Tuning an antibody Fv against an HMA domain-containing protein

The surface this antibody covers is a patchwork of helix, strand and loop. A helix offers acidic side chains beside small and nonpolar residues, a neighbouring loop and strand expose backbone for hydrogen bonding, and a proline-bearing loop lies to one side. It belongs to an HMA domain-containing protein from Ktedonobacteraceae.

Target sequence: MQETTKLTLPKIGCQGCMNKVTNAITNLPGVEIVQTDVPAKAVVIRYAPEQVTLAQIEGELEKVKHIIGSAEPYTIQA

Starting Fv sequence: VH: EVQLVESGGGLVQPGGSLRLSCAASGFTFGNSRMNWVRQAPGKGLEWVANISISGGFPYYVDSVRGRFTISRDNAKNSLYLQMNSLRAEDTAVYYCARPQYDKVGDGYFLIAYWGQGTLVTVSS VL: DIQMTQSPSTLSASVGDRVTITCRASQSIDDELAWYQQKPRKAPKLLIYKASSLHSGVPSRFSGSGSGTEFTLTISSLQPDDFATYYCQQDDPLRRTFGGGTKVEIK

Co-folded model of the target and the binder:
Amino acid sequence: MQETTKLTLPKIGCQGCMNKVTNAITNLPGVEIVQTDVPAKAVVIRYAPEQVTLAQIEGELEKVKHIIGSAEPYTIQA
Amino acid sequence: EVQLVESGGGLVQPGGSLRLSCAASGFTFGNSRMNWVRQAPGKGLEWVANISISGGFPYYVDSVRGRFTISRDNAKNSLYLQMNSLRAEDTAVYYCARPQYDKVGDGYFLIAYWGQGTLVTVSS
Amino acid sequence: DIQMTQSPSTLSASVGDRVTITCRASQSIDDELAWYQQKPRKAPKLLIYKASSLHSGVPSRFSGSGSGTEFTLTISSLQPDDFATYYCQQDDPLRRTFGGGTKVEIK
Repeated sequence: MQETTKLTLPKIGCQGCMNKVTNAITNLPGVEIVQTDVPAKAVVIRYAPEQVTLAQIEGELEKVKHIIGSAEPYTIQA
Repeated sequence: EVQLVESGGGLVQPGGSLRLSCAASGFTFGNSRMNWVRQAPGKGLEWVANISISGGFPYYVDSVRGRFTISRDNAKNSLYLQMNSLRAEDTAVYYCARPQYDKVGDGYFLIAYWGQGTLVTVSS
Repeated sequence: DIQMTQSPSTLSASVGDRVTITCRASQSIDDELAWYQQKPRKAPKLLIYKASSLHSGVPSRFSGSGSGTEFTLTISSLQPDDFATYYCQQDDPLRRTFGGGTKVEIK
């Protein structure tokens, strides 16, 4: 069962920071980056909670000194 | 509407222990990092601890590290602070606090939501 | 934990002077530093975030620089409205350590 989640990461300040974040998250198999927004400090991910937990995502971000400030369900518009 | 209600404060002797609780409502608790902040009588605010949204990553101010444990139970919408080896300098009102993040140039420092606080007095 | 040390604690200056305030972190905080202005009996006002980014509505005579452990706030030409106390703060959503403050007074 796939979920789409918007993560707000307060320490993102530039594209270089976003690149580190997306690289860290994709170290986990089965996590897809749907979109990013550097000014909004946000990354939208898709994953299956039965395969990857939010705690595992937090752990990968901690390795690159980033944190999740908030997480919320996200609806993609066509 | 966001509500945060602290409990568990009281009078305790140095070296004693207390467990503080915070009941949260009015928002999706599991989507927000949570903090404990304290204020000694007549003094300024001091951040004490923060915990990640999953509960897996706690952070502490140095003066309480090893003595205090922050935890959360997202199923019960509750935040906790286990305080051990209490000292006189831990005497304060303890607040449960939820940060608000502002993405448009204002930084990520504002704590917008506070409980009423619970008083912890450490005295012989 | 990170300690934030400001210097000087008090500074006397005249209108038109260039004023520089220093903040030192006990370990690297990259660019995660904010500067606040506080006037007596008023809430602090954000001036600078991310070490050098000017908050909306803040006059351009204020600037911030630095990274790692050493940071400065500069007022290029001090105005009467700028006599106040200035605080640095680690702008880290996990930890919110403040410096001790710098009071800028009329010479």

Binder residues are labelled VH or VL, and numbering runs sequentially along each chain, not by an antibody scheme. All structures and binding changes here come from a model's assessment of each variant, so they are computed rather than measured. Each design is made from, and compared with, the best one so far, called the baseline.

1. VH Ile53Thr alters a CDR-H2 residue that rests against target Leu54 and Ile68 and hydrogen bonds to target Glu58 through its backbone. Under this substitution, the interface is predicted to become much weaker. The model cannot place the variant with confidence, so no new contacts can be read. Threonine is smaller and more polar than isoleucine, and probably covers this nonpolar patch poorly. The starting design remains the baseline.

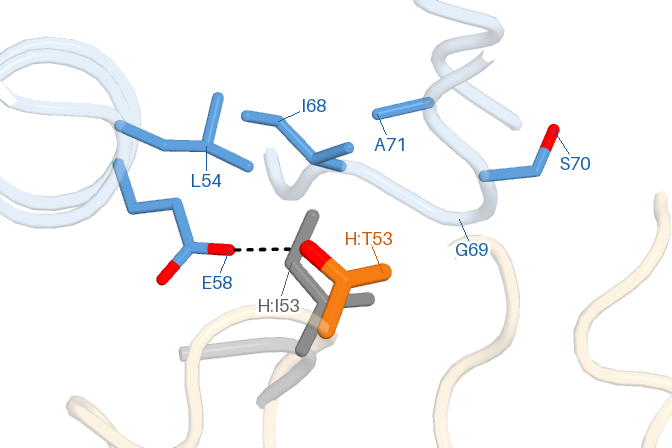
VH Ile53Thr, with the old side chain in gray, the new one in orange, and target residues including Leu54, Glu58 and Ile68 in blue. Each close-up shows one of several predicted models, with close polar atoms joined by dashes; the text goes by what most predictions agree on, which may be fewer bonds.

2. VH Phe109Leu changes a CDR-H3 residue that has no consistent contact with the target. If it were made, binding would be expected to stay about the same. The leucine settles against target Pro10, a reasonable nonpolar pairing but apparently too minor to matter. The substitution is not kept.

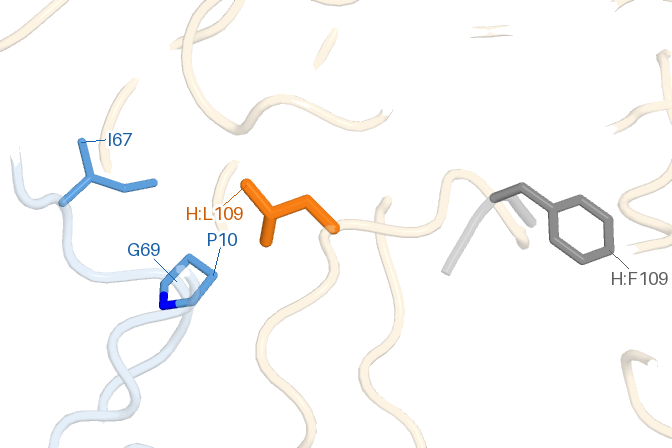
VH Phe109Leu near target Pro10, Ile67 and Gly69, with the old binder superimposed on the new pose.

3. VH Tyr101Phe removes the hydroxyl from a CDR-H3 ring that only grazes target Pro10 and Gly69. The computed binding call is essentially no change. Phenylalanine lies more fully against both residues and also meets target Thr8. The hydroxyl seems dispensable, yet the closer packing brings no clear benefit, and tyrosine stays.

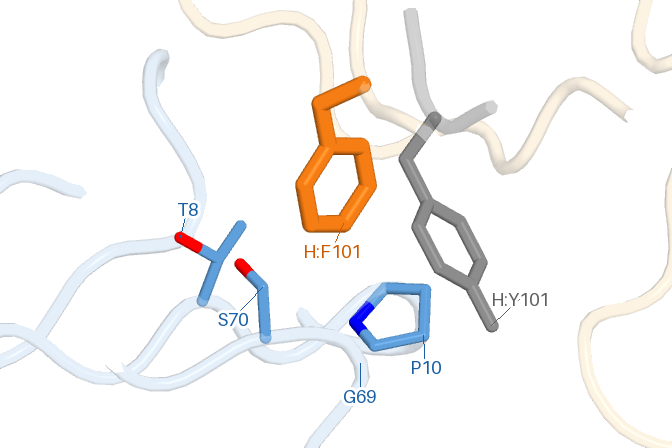
VH Tyr101Phe beside target Thr8, Pro10, Gly69 and Ser70.

4. VH Phe57Trp enlarges a CDR-H2 ring that lies along the target helix at Glu58, Gly59 and Glu62. Compared with the baseline, it is predicted to preserve affinity. Tryptophan still covers target Glu58 and Gly59 and adds a hydrogen bond to the backbone of target Ala55, while VH Tyr59 takes over the packing against target Glu62. Glycine leaves an open spot on a helix, which either flat ring can plausibly cover. The baseline is unchanged.

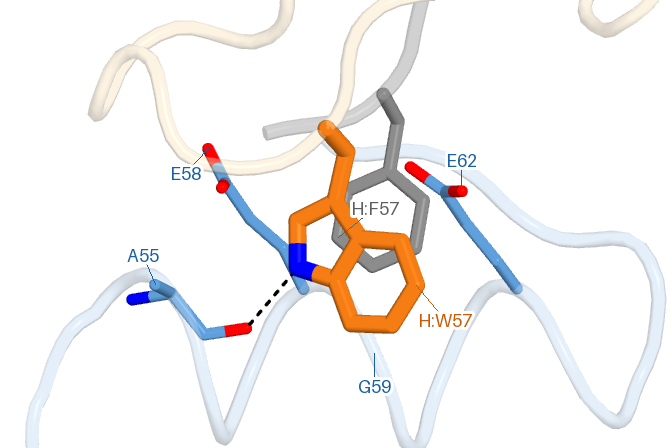
VH Phe57Trp with target Ala55, Glu58, Gly59 and Glu62.

5. VH Phe57Pro replaces the same ring, over target Glu58, Gly59 and Glu62, with proline. With this change, modelled binding would be severely compromised. No reliable binding geometry emerges. Proline lacks the broad aromatic face and restricts the backbone, so it may both uncover the helix and distort CDR-H2. Phenylalanine is retained.

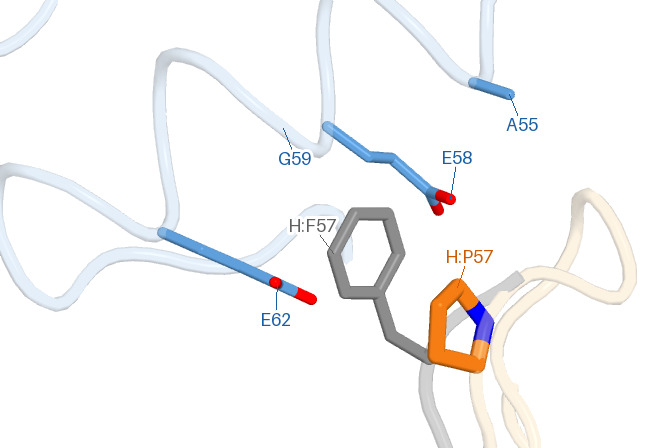
VH Phe57Pro with target Ala55, Glu58, Gly59 and Glu62.

6. This design combines VH Arg33Lys, VH Ser54Arg, VH Lys103Arg and VL Leu94Phe. In the baseline, VH Arg33 of CDR-H1 lies against target Ile67 and Gly69 and hydrogen bonds to the backbone of target Ile68. VH Ser54 touches target Ala55 and hydrogen bonds to target Glu58, VL Leu94 meets target Ile67, and VH Lys103 makes no lasting contact. The predicted call for the set is a large loss. The pose is too uncertain to interpret. Lysine may fail to reproduce the contacts of VH Arg33, or arginine may crowd the site of VH Ser54, but no single substitution can be blamed. All four are dropped.

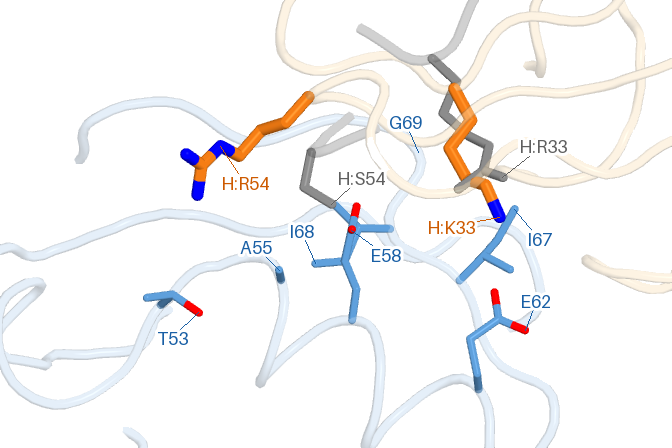
VH Ser54Arg and VH Arg33Lys near target Ala55, Glu58, Ile67, Ile68 and Gly69, with the variant superimposed on the earlier design's pose.

7. VH Phe57Ser puts a small polar side chain where the ring covers target Glu58, Gly59 and Glu62. Relative to the baseline, it is predicted to reduce affinity. The model finds no dependable placement for the Fv. Serine is probably too short to replace the ring's contact with the helix, and the design is set aside.

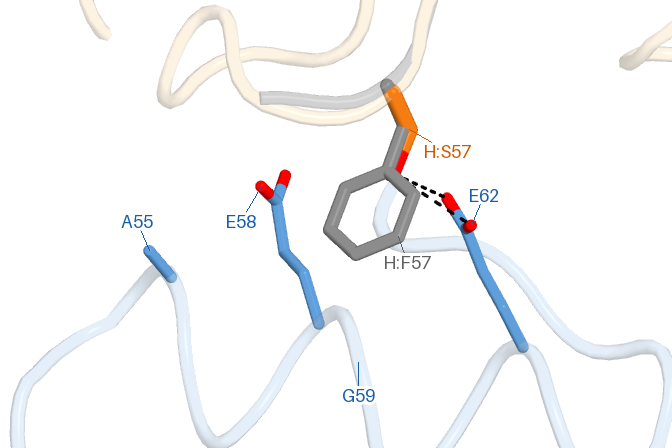
VH Phe57Ser with target Ala55, Glu58, Gly59 and Glu62.

8. VH Tyr59Lys brings a positive charge to a CDR-H2 position that hydrogen bonds to target Glu62. In the prediction, it leaves affinity about as it is. Lysine forms a salt bridge with that glutamate, and VH Phe109 gains contact with target Ile67. However, VH Arg33 loses both its hydrogen bond to target Ile68 and its packing against target Gly69. The gains and losses may cancel, and an exposed salt bridge often adds little because water already solvates both charges well. Tyrosine stays.

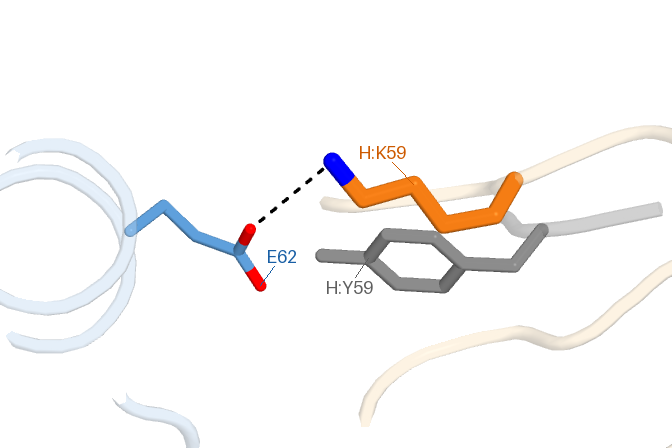
VH Tyr59Lys beside target Glu62.

9. VH Ile53Lys places a charged side chain where isoleucine meets target Leu54 and Ile68. Under this substitution, the interface is expected to become far weaker. The modelled complex is too uncertain to supply contacts. Burying a charge against nonpolar residues is costly, and together with the threonine result this suggests that the position needs a hydrophobic side chain. The baseline stands.

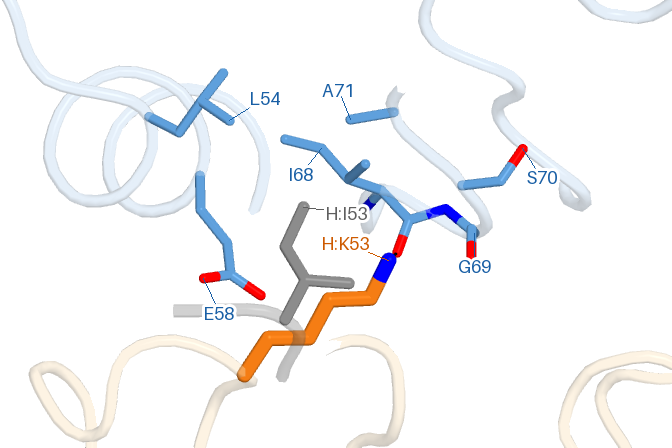
VH Ile53Lys among target residues including Leu54, Glu58, Ile68 and Ala71.

10. VH Phe57Ile exchanges the ring over target Glu58, Gly59 and Glu62 for a branched aliphatic group. If it were made, the model suggests, binding would be compromised. No trustworthy pose results. Hydrophobicity alone appears insufficient here, perhaps because a branched side chain cannot lie against the helix as a ring does. The substitution is not kept.

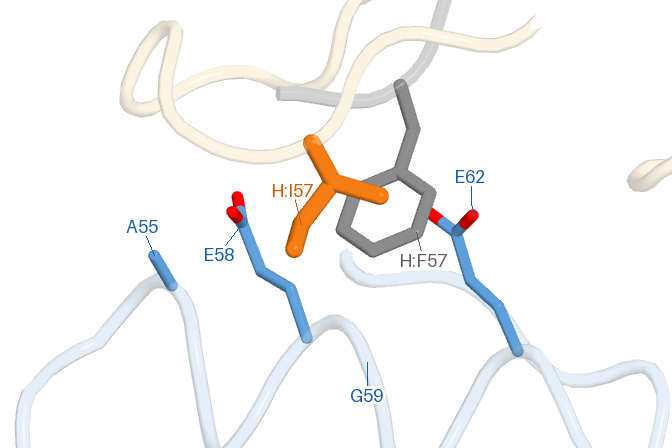
VH Phe57Ile with target Ala55, Glu58, Gly59 and Glu62.

11. VH Phe57Gly removes altogether the side chain that contacts target Glu58, Gly59 and Glu62. The computed call is a large loss of binding. The model does not settle on a bound arrangement. Glycine offers no side chain to cover the helix and may also loosen the loop, which could explain why it fares so poorly. Phenylalanine remains.

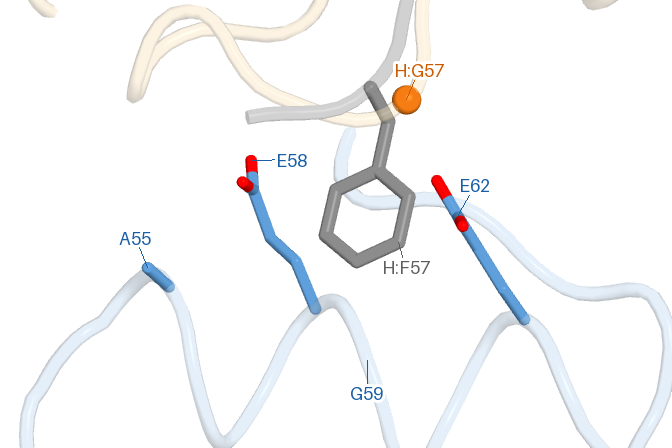
VH Phe57Gly with target Ala55, Glu58, Gly59 and Glu62.

12. VH Phe57His puts a smaller, polar ring in place of the one on target Glu58, Gly59 and Glu62. Compared with the baseline, it is predicted to maintain affinity. Histidine keeps these contacts, reaches target Ala55, and hydrogen bonds to the backbone of target Ala55 and Gly59. Phenylalanine, tryptophan and histidine perform alike while the nonaromatic replacements all lose ground, so a flat ring is the likely requirement. With no clear gain, the baseline is unchanged.

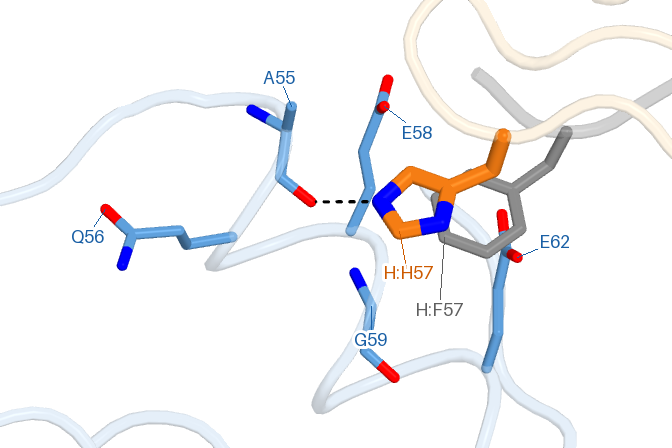
VH Phe57His with target Ala55, Gln56, Glu58, Gly59 and Glu62.

13. VL Leu94Trp enlarges a CDR-L3 residue that leans on target Ile67. This leaves predicted affinity much as it is. Tryptophan keeps that contact and spreads onto target Lys11, Lys65 and His66. These polar side chains may be too mobile or exposed to reward extra coverage, so a wider footprint need not be a better one. Leucine stays.

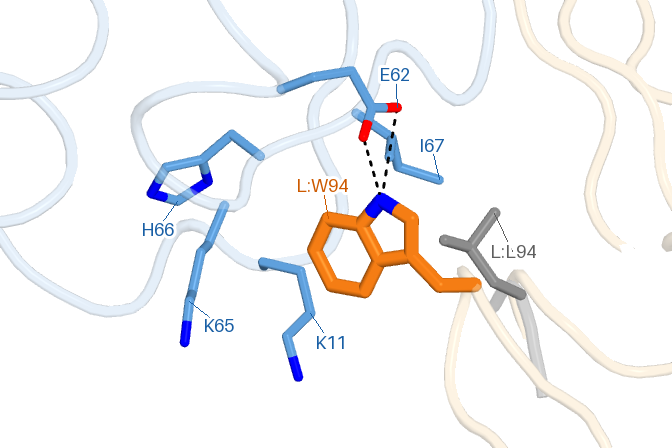
VL Leu94Trp near target Lys11, Lys65, His66 and Ile67.

14. VH Asn31Ser shortens a CDR-H1 residue that touches target Ala71 and hydrogen bonds to its backbone through both main chain and side chain. Under this substitution, the interface is predicted to become stronger. Serine retains only the bond between the two backbones, so the contacts do not explain the gain. One possibility is that a smaller side chain sits more easily beside the target strand. This design becomes the baseline.

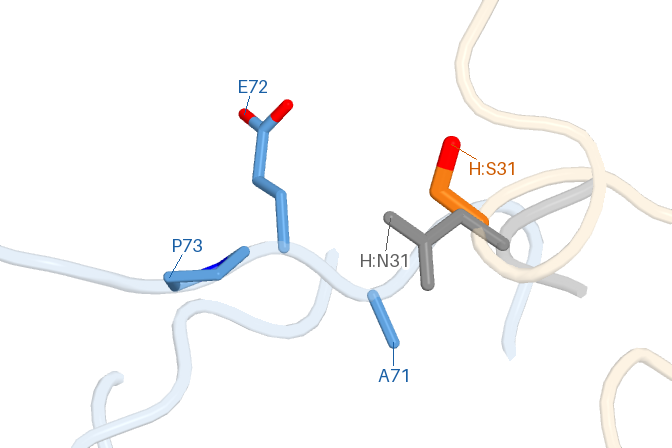
VH Asn31Ser beside target Ala71, Glu72 and Pro73.

15. VH Gly56Ala adds a methyl group at a CDR-H2 position that just brushes target Glu58. If it were made, binding would be expected to improve. Alanine makes only glancing contact with target Ala55 and Glu58, which hardly accounts for the result. Being less flexible than glycine, it may steady the loop that carries VH Ile53 and VH Phe57. It joins VH Asn31Ser in the baseline.

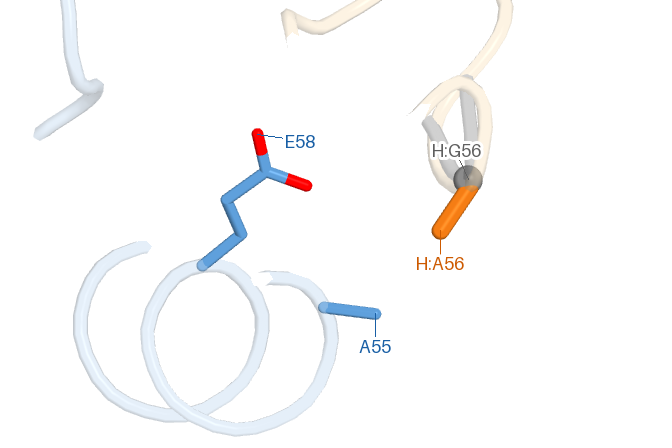
VH Gly56Ala near target Ala55 and Glu58.

16. This design combines VH Ser31Gly, VH Phe57Trp, VH Val104Lys and VL Pro93Gly. In the baseline, VH Ser31 pairs with the backbone of target Ala71, VH Phe57 covers target Glu58, Gly59 and Glu62, and VH Val104 skims target Pro39. VL Pro93, in CDR-L3, nestles against target Pro10, Lys11 and Ile67. The predicted binding call is a large loss. VH Gly31 and VH Trp57 keep their predecessors' contacts and VH Arg33 gains packing against target Ile68, but VH Lys104 has no stable contact and VL Gly93 only grazes target Pro10 and Ile67. Lost proline packing and the flexibility of two new glycines are plausible causes, though neither is isolated. The tryptophan, neutral alone in design 4, is a less likely one. None of these substitutions is carried forward.

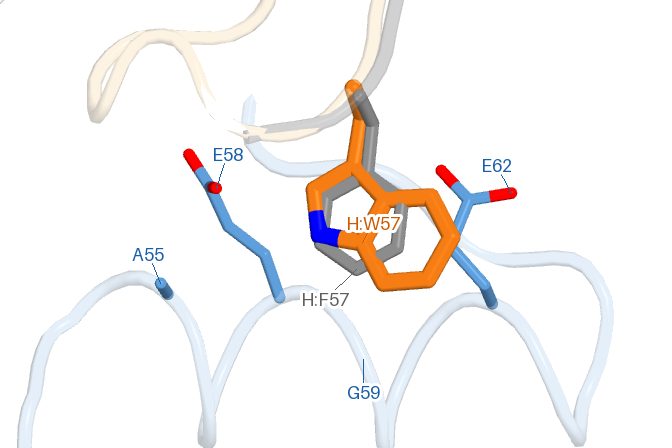
VH Phe57Trp within the combined design, with target Ala55, Glu58, Gly59 and Glu62.

17. This design combines VH Ile53Leu, VH Val104Leu, VH Phe109Leu and VL Arg96Tyr. In the baseline, VH Ile53 contacts target Leu54, Ile68, Ser70 and Ala71, and VH Val104 lightly touches target Pro39. VH Phe109 now rests on target Pro10 and Gly69, while VL Arg96 has no persistent target contact. Compared with the baseline, the set is predicted to enhance affinity. VH Leu53 keeps the same partners, along with the backbone hydrogen bond to target Glu58. VH Leu109 retains only target Pro10, and neither VH Leu104 nor VL Tyr96 steadily engages the target. No new contact explains the gain. A better fit in the nonpolar patch or altered packing among the loops might contribute, but no one substitution can take the credit, and VH Phe109Leu alone was neutral in design 2. All four are adopted.

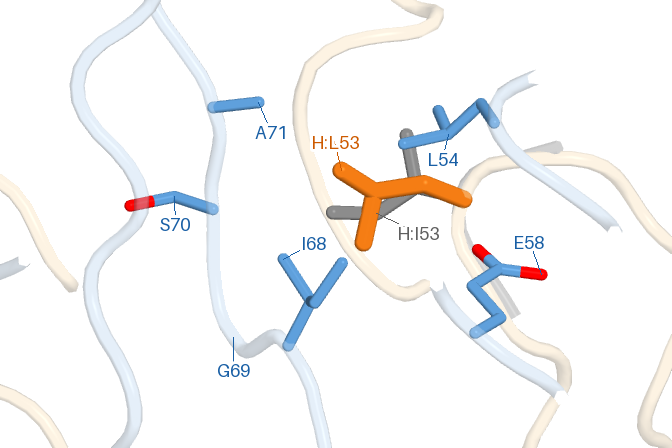
VH Ile53Leu among target Leu54, Glu58, Ile68, Ser70 and Ala71.

Design 17 is the best overall and is predicted to bind far better than the starting Fv, with a confidently modelled interface. It carries VH Asn31Ser, VH Ile53Leu, VH Gly56Ala, VH Val104Leu, VH Phe109Leu and VL Arg96Tyr.

Final Fv sequence: VH: EVQLVESGGGLVQPGGSLRLSCAASGFTFGSSRMNWVRQAPGKGLEWVANISLSGAFPYYVDSVRGRFTISRDNAKNSLYLQMNSLRAEDTAVYYCARPQYDKLGDGYLLIAYWGQGTLVTVSS VL: DIQMTQSPSTLSASVGDRVTITCRASQSIDDELAWYQQKPRKAPKLLIYKASSLHSGVPSRFSGSGSGTEFTLTISSLQPDDFATYYCQQDDPLRYTFGGGTKVEIK

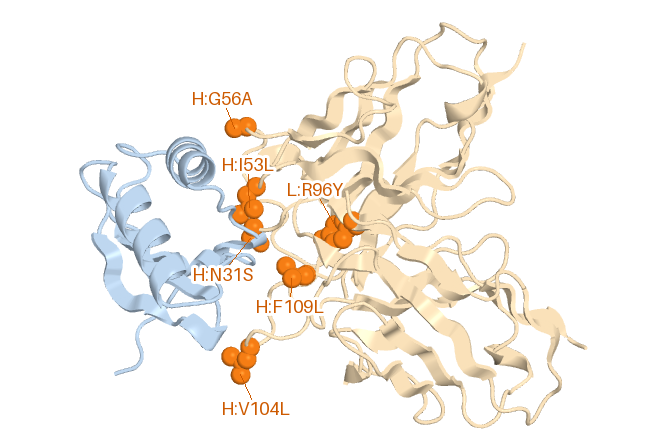
The whole final complex, with the target in pale blue, the binder in pale orange, and the side chains that differ from the start as orange spheres.

Against this target, the predictions favor an interface built around CDR-H2. VH position 53 suits a hydrophobic side chain, isoleucine or leucine, against target Leu54 and Ile68. VH position 57 calls for an aromatic ring over the helix at target Gly59. Around them, VH Ser52 and VH Ser54 hydrogen bond to target Glu58, and VH Tyr59 to target Glu62. Alanine is preferred to glycine at VH position 56, and serine to asparagine at VH position 31, where the backbone pairs with target Ala71. The best design also keeps VH Arg33 bonded to the backbone of target Ile68, while VH Tyr101, VH Leu109, VL Pro93 and VL Leu94 cover the surface around target Pro10 and Ile67.

The predictions argue against polar or charged residues at VH position 53 and nonaromatic ones at VH position 57. Changes to VH Arg33, VH Ser54 and VL Pro93 deserve caution, although the evidence comes only from combined substitutions. Adding contacts through a larger ring or a salt bridge does not by itself raise predicted affinity. The modelled gains come from substitutions that leave the central contacts in place.